# Mutation trials on a minibinder for the BAZ1B bromodomain

The target was the bromodomain of human tyrosine-protein kinase BAZ1B.

Target sequence: RRQSLELQKCEEILHKIVKYRFSWPFREPVTRDEAEDYYDVITHPMDFQTVQNKCSCGSYRSVQEFLTDMKQVFTNAEVYNCRGSHVLSCMVKTEQCLVALLHKH

Starting binder sequence: GPVIIEPKPDGTAIVRSPSGPGEYEEIRARYRRKDGKYYLRALGADPNEEFDEDEEEFDEDEYDVFDLSSPADVPALKVWAKREIAEARRQ

Here is the predicted structure of the unmutated complex.
């Protein structure tokens, strides 16, 4: 039912992503003080703290569910932020870091 | 309140982020100005952490970059400061 060894690797990858220098925009939920219209534009908010909480609570049943949430973080950044913004630069770098870590595991 | 960047002669800066009425939290950062942009790289909470200015070329790809004439980068700098201070306190 649960892929617990593979999900443990996912949680290890998440810990490394959170410490990656350019992941800072995605470490916590976006607040209305940070972006007033964010929740009007983004219908499925996701961030790395929420992903970590779901790992800790055993909410993920598979690696694919974890990766879907990780992709949601990046998709939301691409939808909300203007092309050329620093946040999108951070998103690209953070996604490259995730891909590299996934290949290593 | 706005984020305040206080440059130092040694190639660092103190970055101050508002944390309440009239209150600020701060973090040390490596700091450069180039082409009207701010390049910042947090140094963490360790006051003894040093970098070797003489042995390191400026690699723009290792920094967060903020163009404060851009409307998107002003709020991004504020979030950056808040998040980097929080990360440093967890260390």
């Amino acid at each position: 039912r649960r892929q617990s060894l593979e999900l443990q690797k996912c949680e290890e990858i998440l810990h490394k992503i959170v410490k990656y220098r350019f992941s800072w925009p995605f470490r916590e939920p976006v607040t209305r003080d940070e972006a007033e219209d964010y929740y009007d534009v983004i219908t499925h908010p996701m961030d790395f703290q929420t992903v970590q909480n779901k790992c800790s609570c055993g909410s993920y049943r598979s690696v694919q569910e974890f990766l879907t949430d990780m992709k949601q973080v990046f998709t939301n950044a691409e939808v909300y932020n203007c092309r050329g913004s620093h946040v999108l630069s951070c998103m690209v770098k953070t996604e490259q870091c995730l891909v590299a870590l996934l290949h290593k595991h | 309140g706005p984020v305040i960047i206080e440059p130092k002669p040694d190639g660092t800066a103190i970055v101050r982020s508002p944390s309440g009425p009239g209150e600020y939290e701060e973090i040390r950062a490596r700091y450069r100005r180039k082409d009207g942009k701010y390049y910042l790289r947090a140094l963490g909470a360790d006051p003894n952490e040093e970098f070797d200015e003489d042995e390191e070329e400026f690699d723009e790809d290792e920094y967060d970059v903020f163009d404060l004439s851009s409307p998107a980068d002003v709020p991004a700098l504020k979030v950056w400061a808040k998040r980097e201070i929080a990360e440093a306190r967890r260390q």

None of these binders was made or assayed; their structures and binding effects are all predictions.

## Trial 1: F66L

F66L, in strand 5 of the binder, was strongly disfavored by the calculation relative to the starting design, the first template. F66 had rested against target W24 and H86, whereas the leucine variant could not be placed reliably on the target. A smaller aliphatic side chain was probably a poor substitute for a flat ring beside these aromatic residues. F66 was kept.

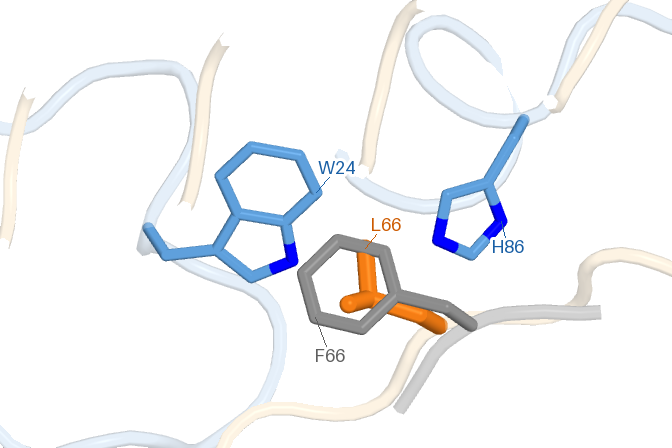
F66L near target W24 and H86, with the old binder superposed on the new pose, the old side chain gray, the new one orange and target residues blue. Only one of the repeated predictions is pictured each time, with dashes for its possible hydrogen bonds; a bond that most other predictions lack is treated as absent in the text.

## Trial 2: D61Q

The calculation was indifferent to the loop mutation D61Q. Aspartate and glutamine both only grazed target F22 and K93, suggesting that the charge here mattered little. Elsewhere, binder R41 lost its packing against target R21 and binder K82 its salt bridge to target E34, at no evident net cost. The template stayed as it was.

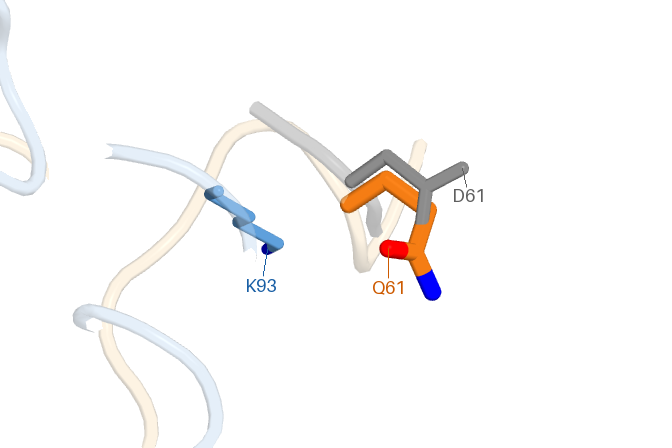
D61Q beside target K93.

## Trial 3: R41T and E84V

Pairing R41T in strand 4 with E84V in helix 1 left the modelled interface about as good as before. Threonine replaced a like-charge encounter with target R21 by a hydrogen bond, while valine gave up the salt bridge from binder E84 to target R27. Binder V65 and D73 gained hydrogen bonds to target H86, but binder K82 lost its bridge to target E34 and binder R83 its packing against target E28. Gains and losses may have cancelled, and neither mutation was retained.

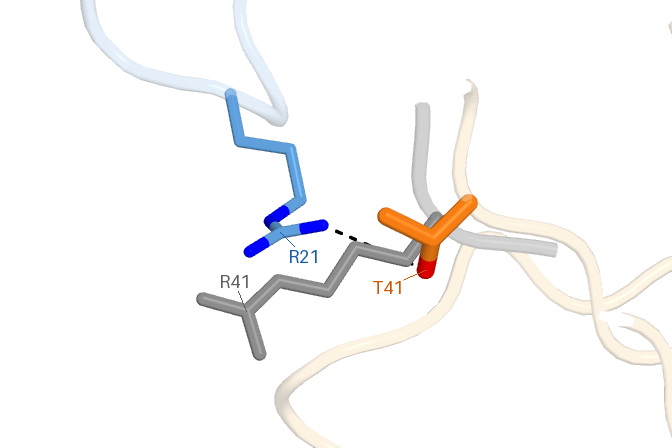
R41T next to target R21.

## Trial 4: R41L and E84Q

With R41L and E84Q, the modelled interface improved. Leucine lay against target R21 as arginine had, but without bringing a positive charge close to it. Glutamine surrendered the salt bridge to target R27 and only brushed target W24. The hydrogen bonds from binder V65 and D73 to target H86 appeared again, while packing was lost between binder F66 and target W24 and between binder R83 and target E28.

Relieving repulsion while preserving packing was a plausible advantage, since threonine in trial 3 had removed the charge without keeping that packing. Position 84 also differed, however, so neither mutation could be credited alone. Both entered the template.

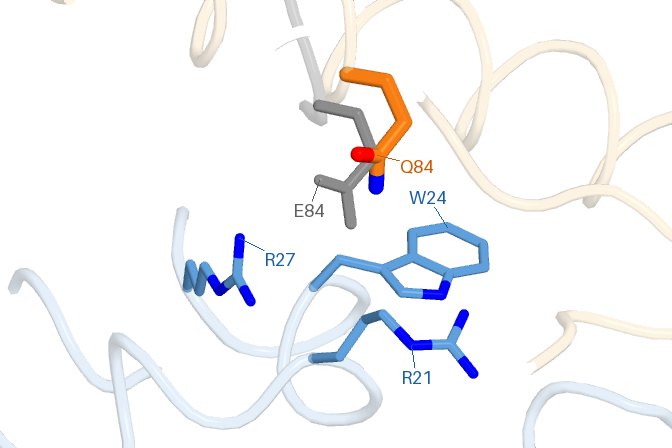
E84Q with target R21, W24 and R27.

## Trial 5: I14V, S19K, Y38H and P75N

The combination of I14V and S19K in strand 2, Y38H in strand 4 and P75N in helix 1 was favored by the calculation. The strand positions had no lasting contact with the target before or after. N75, unlike proline, hydrogen-bonded to the backbone of target E34, although binder K82 lost its salt bridge to that residue.

An amide side chain suits a loop whose backbone groups are available for pairing. That made N75 the most direct explanation, but its effect was not isolated. All four mutations were carried forward.

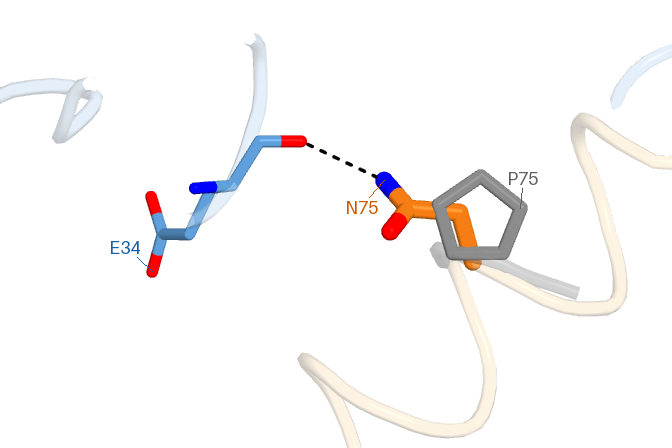
P75N alongside target E34.

## Trial 6: V65T

The modelled interface deteriorated sharply with V65T in strand 5. The backbone hydrogen bond from this position to target H86 survived, binder E60 and D61 gained polar contacts with target K93, and binder F66 met target W24 again. These contacts did not explain the result. A hydroxyl in place of a methyl may have been costly here, but that remained a guess. The template kept V65.

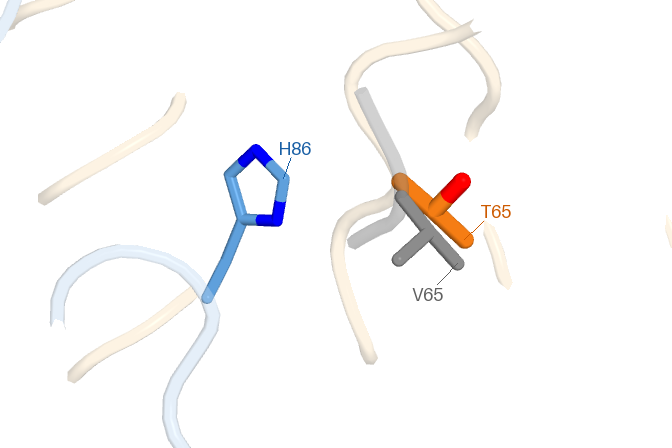
V65T beside target H86.

## Trial 7: V14I, L41R, N75P and Q84E

Restoring four starting residues through V14I, L41R, N75P and Q84E was heavily disfavored by the calculation. Binder R41 again brought its charge close to target R21, P75 could not bond to the backbone of target E34, and the hydrogen bonds from binder V65 and D73 to target H86 disappeared. Position 14 still made no lasting contact.

Salt bridges formed from binder E84, E62 and K82 to target R27, R21 and E34, respectively, and binder F66 regained target W24. These apparently did not compensate, perhaps because exposed ion pairs compete with water and often contribute little. The reversions were discarded.

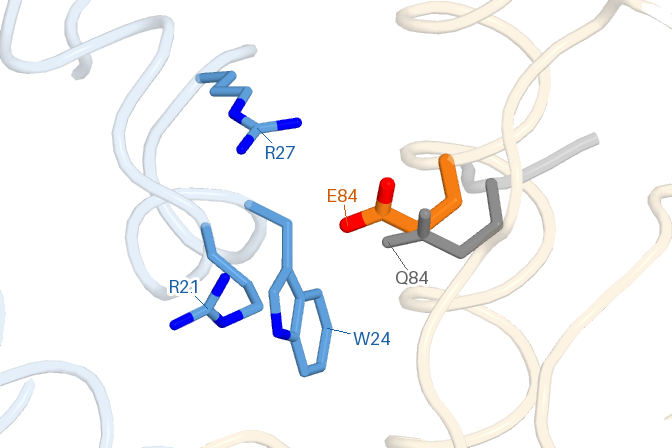
Q84E with target R21, W24 and R27.

## Trial 8: D64N and W80F

When D64N in strand 5 was combined with W80F in helix 1, the modelled interface deteriorated. Asparagine kept aspartate's hydrogen bonds to target W24 and H86 and its packing against target F22 and H86, but no longer nestled against W24. Binder F80 still touched target W24. New contacts from binder L43 to target R21 and from binder D61 to target K93 did not offset the change.

A neutral amide may have accepted hydrogen bonds less strongly than the carboxylate, or the smaller ring at position 80 may have fitted less well. Neither mutation was adopted.

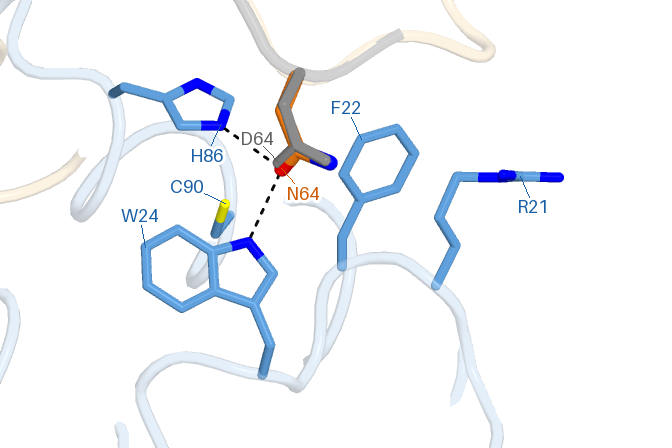
D64N among target R21, F22, W24, H86 and C90.

## Trial 9: V65P

V65P was neither favored nor disfavored by the calculation. Proline, which has no backbone NH, lost valine's hydrogen bond to target H86 and leaned against that residue instead. Binder K82 also recovered its salt bridge to target E34. The backbone bond therefore seemed replaceable, but valine stayed in the template.

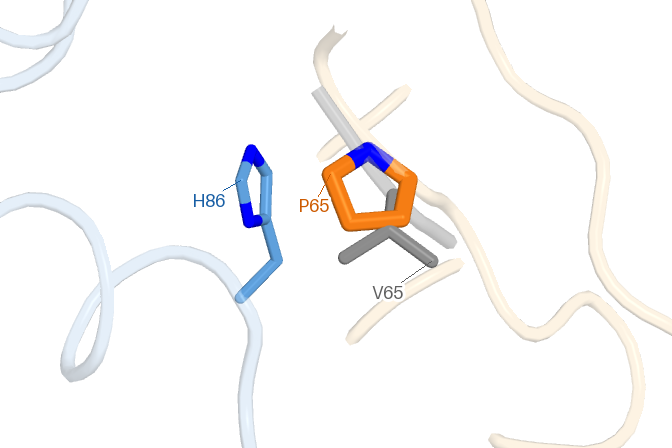
V65P next to target H86.

## Trial 10: F66T

The calculation strongly disfavored F66T. In this template F66 lay against target H86, and with threonine no dependable binding arrangement emerged. Together with the leucine result, this suggested a need for the size or flat face of the ring, which hydrophobicity alone had not supplied. The mutation was dropped.

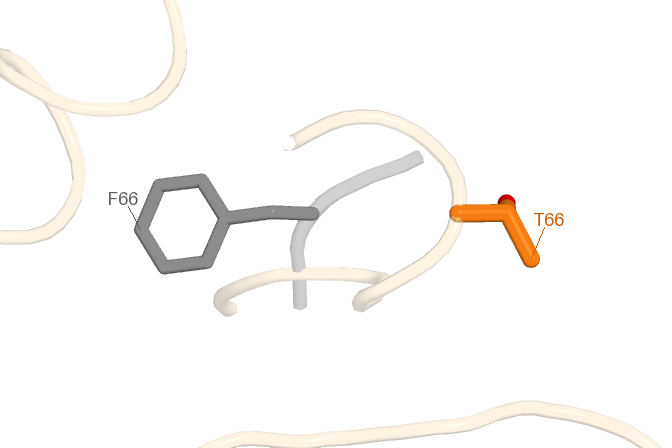
F66T, with the old binder superposed on the new pose.

## Trial 11: D64H

D64H caused a large deterioration of the modelled interface. Aspartate had fitted against target F22, W24 and H86 while hydrogen-bonding to the latter two, but the histidine variant's placement was uncertain. A bulkier, mostly neutral ring probably could not reproduce the bonding of a compact carboxylate. D64 remained.

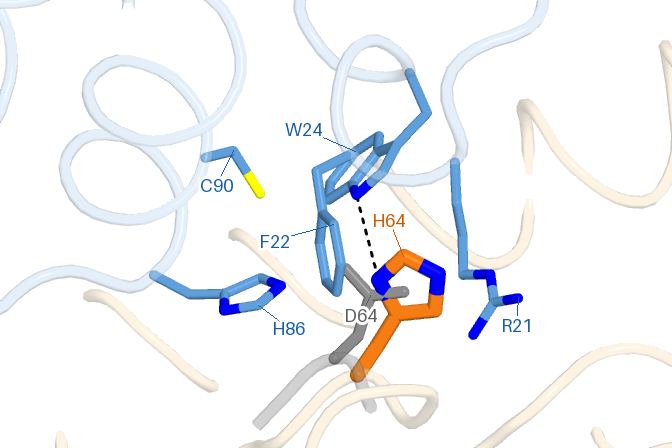
D64H among target R21, F22, W24, H86 and C90.

## Trial 12: D64H and W80F

Together, D64H and W80F were disfavored by a wide margin in the calculation. Binder H64 kept aspartate's contacts with target F22 and H86 but lost both packing and hydrogen bonding to target W24, which binder F80 still touched. Binder L43 and E49 gained contacts with target R21, and binder D61 with target K93, without rescuing the design.

This variant differed from trial 8 only at position 64, so histidine appeared less tolerable than asparagine, possibly because it abandoned target W24 more completely. The template was unchanged.

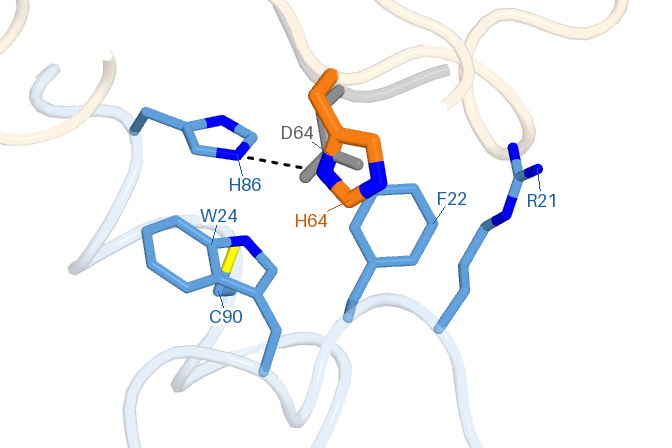
D64H in the double mutant, with target R21, F22, W24, H86 and C90.

## Trial 13: K78R

K78R in helix 1 improved the modelled interface. Lysine had made no persistent target contact, whereas arginine formed a salt bridge with target D33 and a hydrogen bond to its backbone. The longer reach and multiple donors of arginine probably let it engage both parts of this acidic loop residue. R78 joined the template.

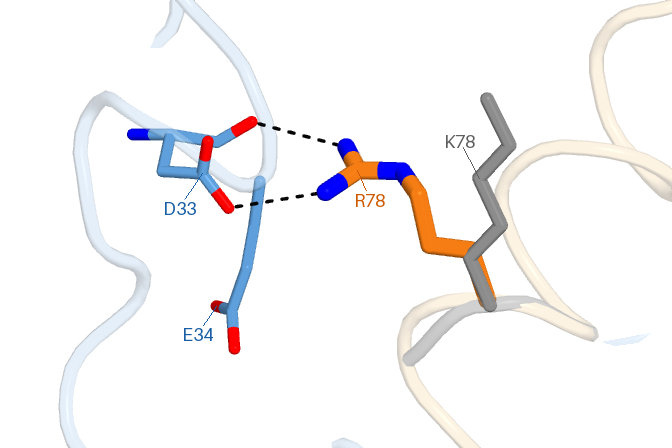
K78R near target D33 and E34.

## Trial 14: E57D, E62D, V65A and V79I

The loop mutations E57D and E62D, with V65A in strand 5 and V79I in helix 1, made no appreciable difference to the calculation. Position 57 remained without a stable contact. Binder D62 kept its backbone hydrogen bond to target R21 and added a salt bridge, while binder R90 lost one to target E28. Binder A65 preserved the backbone bond to target H86, and I79 sat against target W24 and E34 as valine had. The largely conserved contacts were consistent with the outcome, and the set was not adopted.

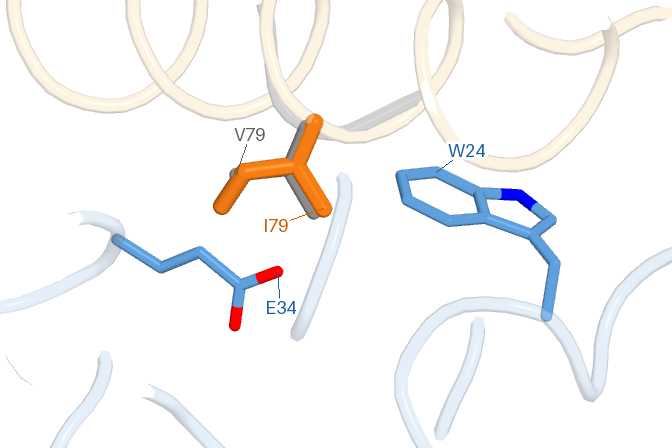
V79I beside target W24 and E34.

## The resulting design

The best design was the template from trial 13, which the calculation favored greatly over the start. It carried I14V, S19K, Y38H, R41L, P75N, K78R and E84Q.

Final binder sequence: GPVIIEPKPDGTAVVRSPKGPGEYEEIRARYRRKDGKHYLLALGADPNEEFDEDEEEFDEDEYDVFDLSSPADVNALRVWAKRQIAEARRQ

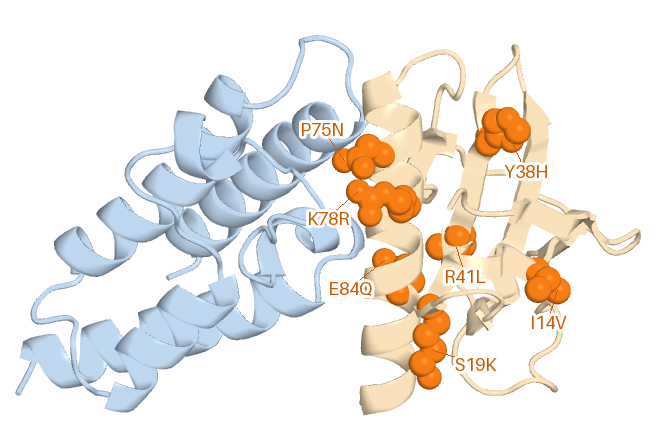
The whole final complex, with the target pale blue, the binder pale orange and side chains that differ from the start as orange spheres.

## What the predictions favored

The modelled interface centered on target F22, W24 and H86. Here the predictions favored a compact carboxylate at binder position 64 and an aromatic ring at 66. Binder V79, W80 and R83 surrounded target W24, while binder V65 and D73 hydrogen-bonded to target H86.

Along the target's acidic loop, the favored design offered donors and positive charges: binder N75 and R83 to target E34, binder R78 and K82 to target D33, and binder R90 to target E28. Of these, only arginine at 78 had its predicted benefit isolated. Opposite target R21, uncharged leucine at binder position 41 was favored in company with glutamine at 84.

The predictions argued against leucine or threonine at binder position 66, histidine at 64 and threonine at 65, and less directly against asparagine at 64 or a positive charge at 41. They also discouraged trading the fit around target W24 and H86 for extra peripheral salt bridges.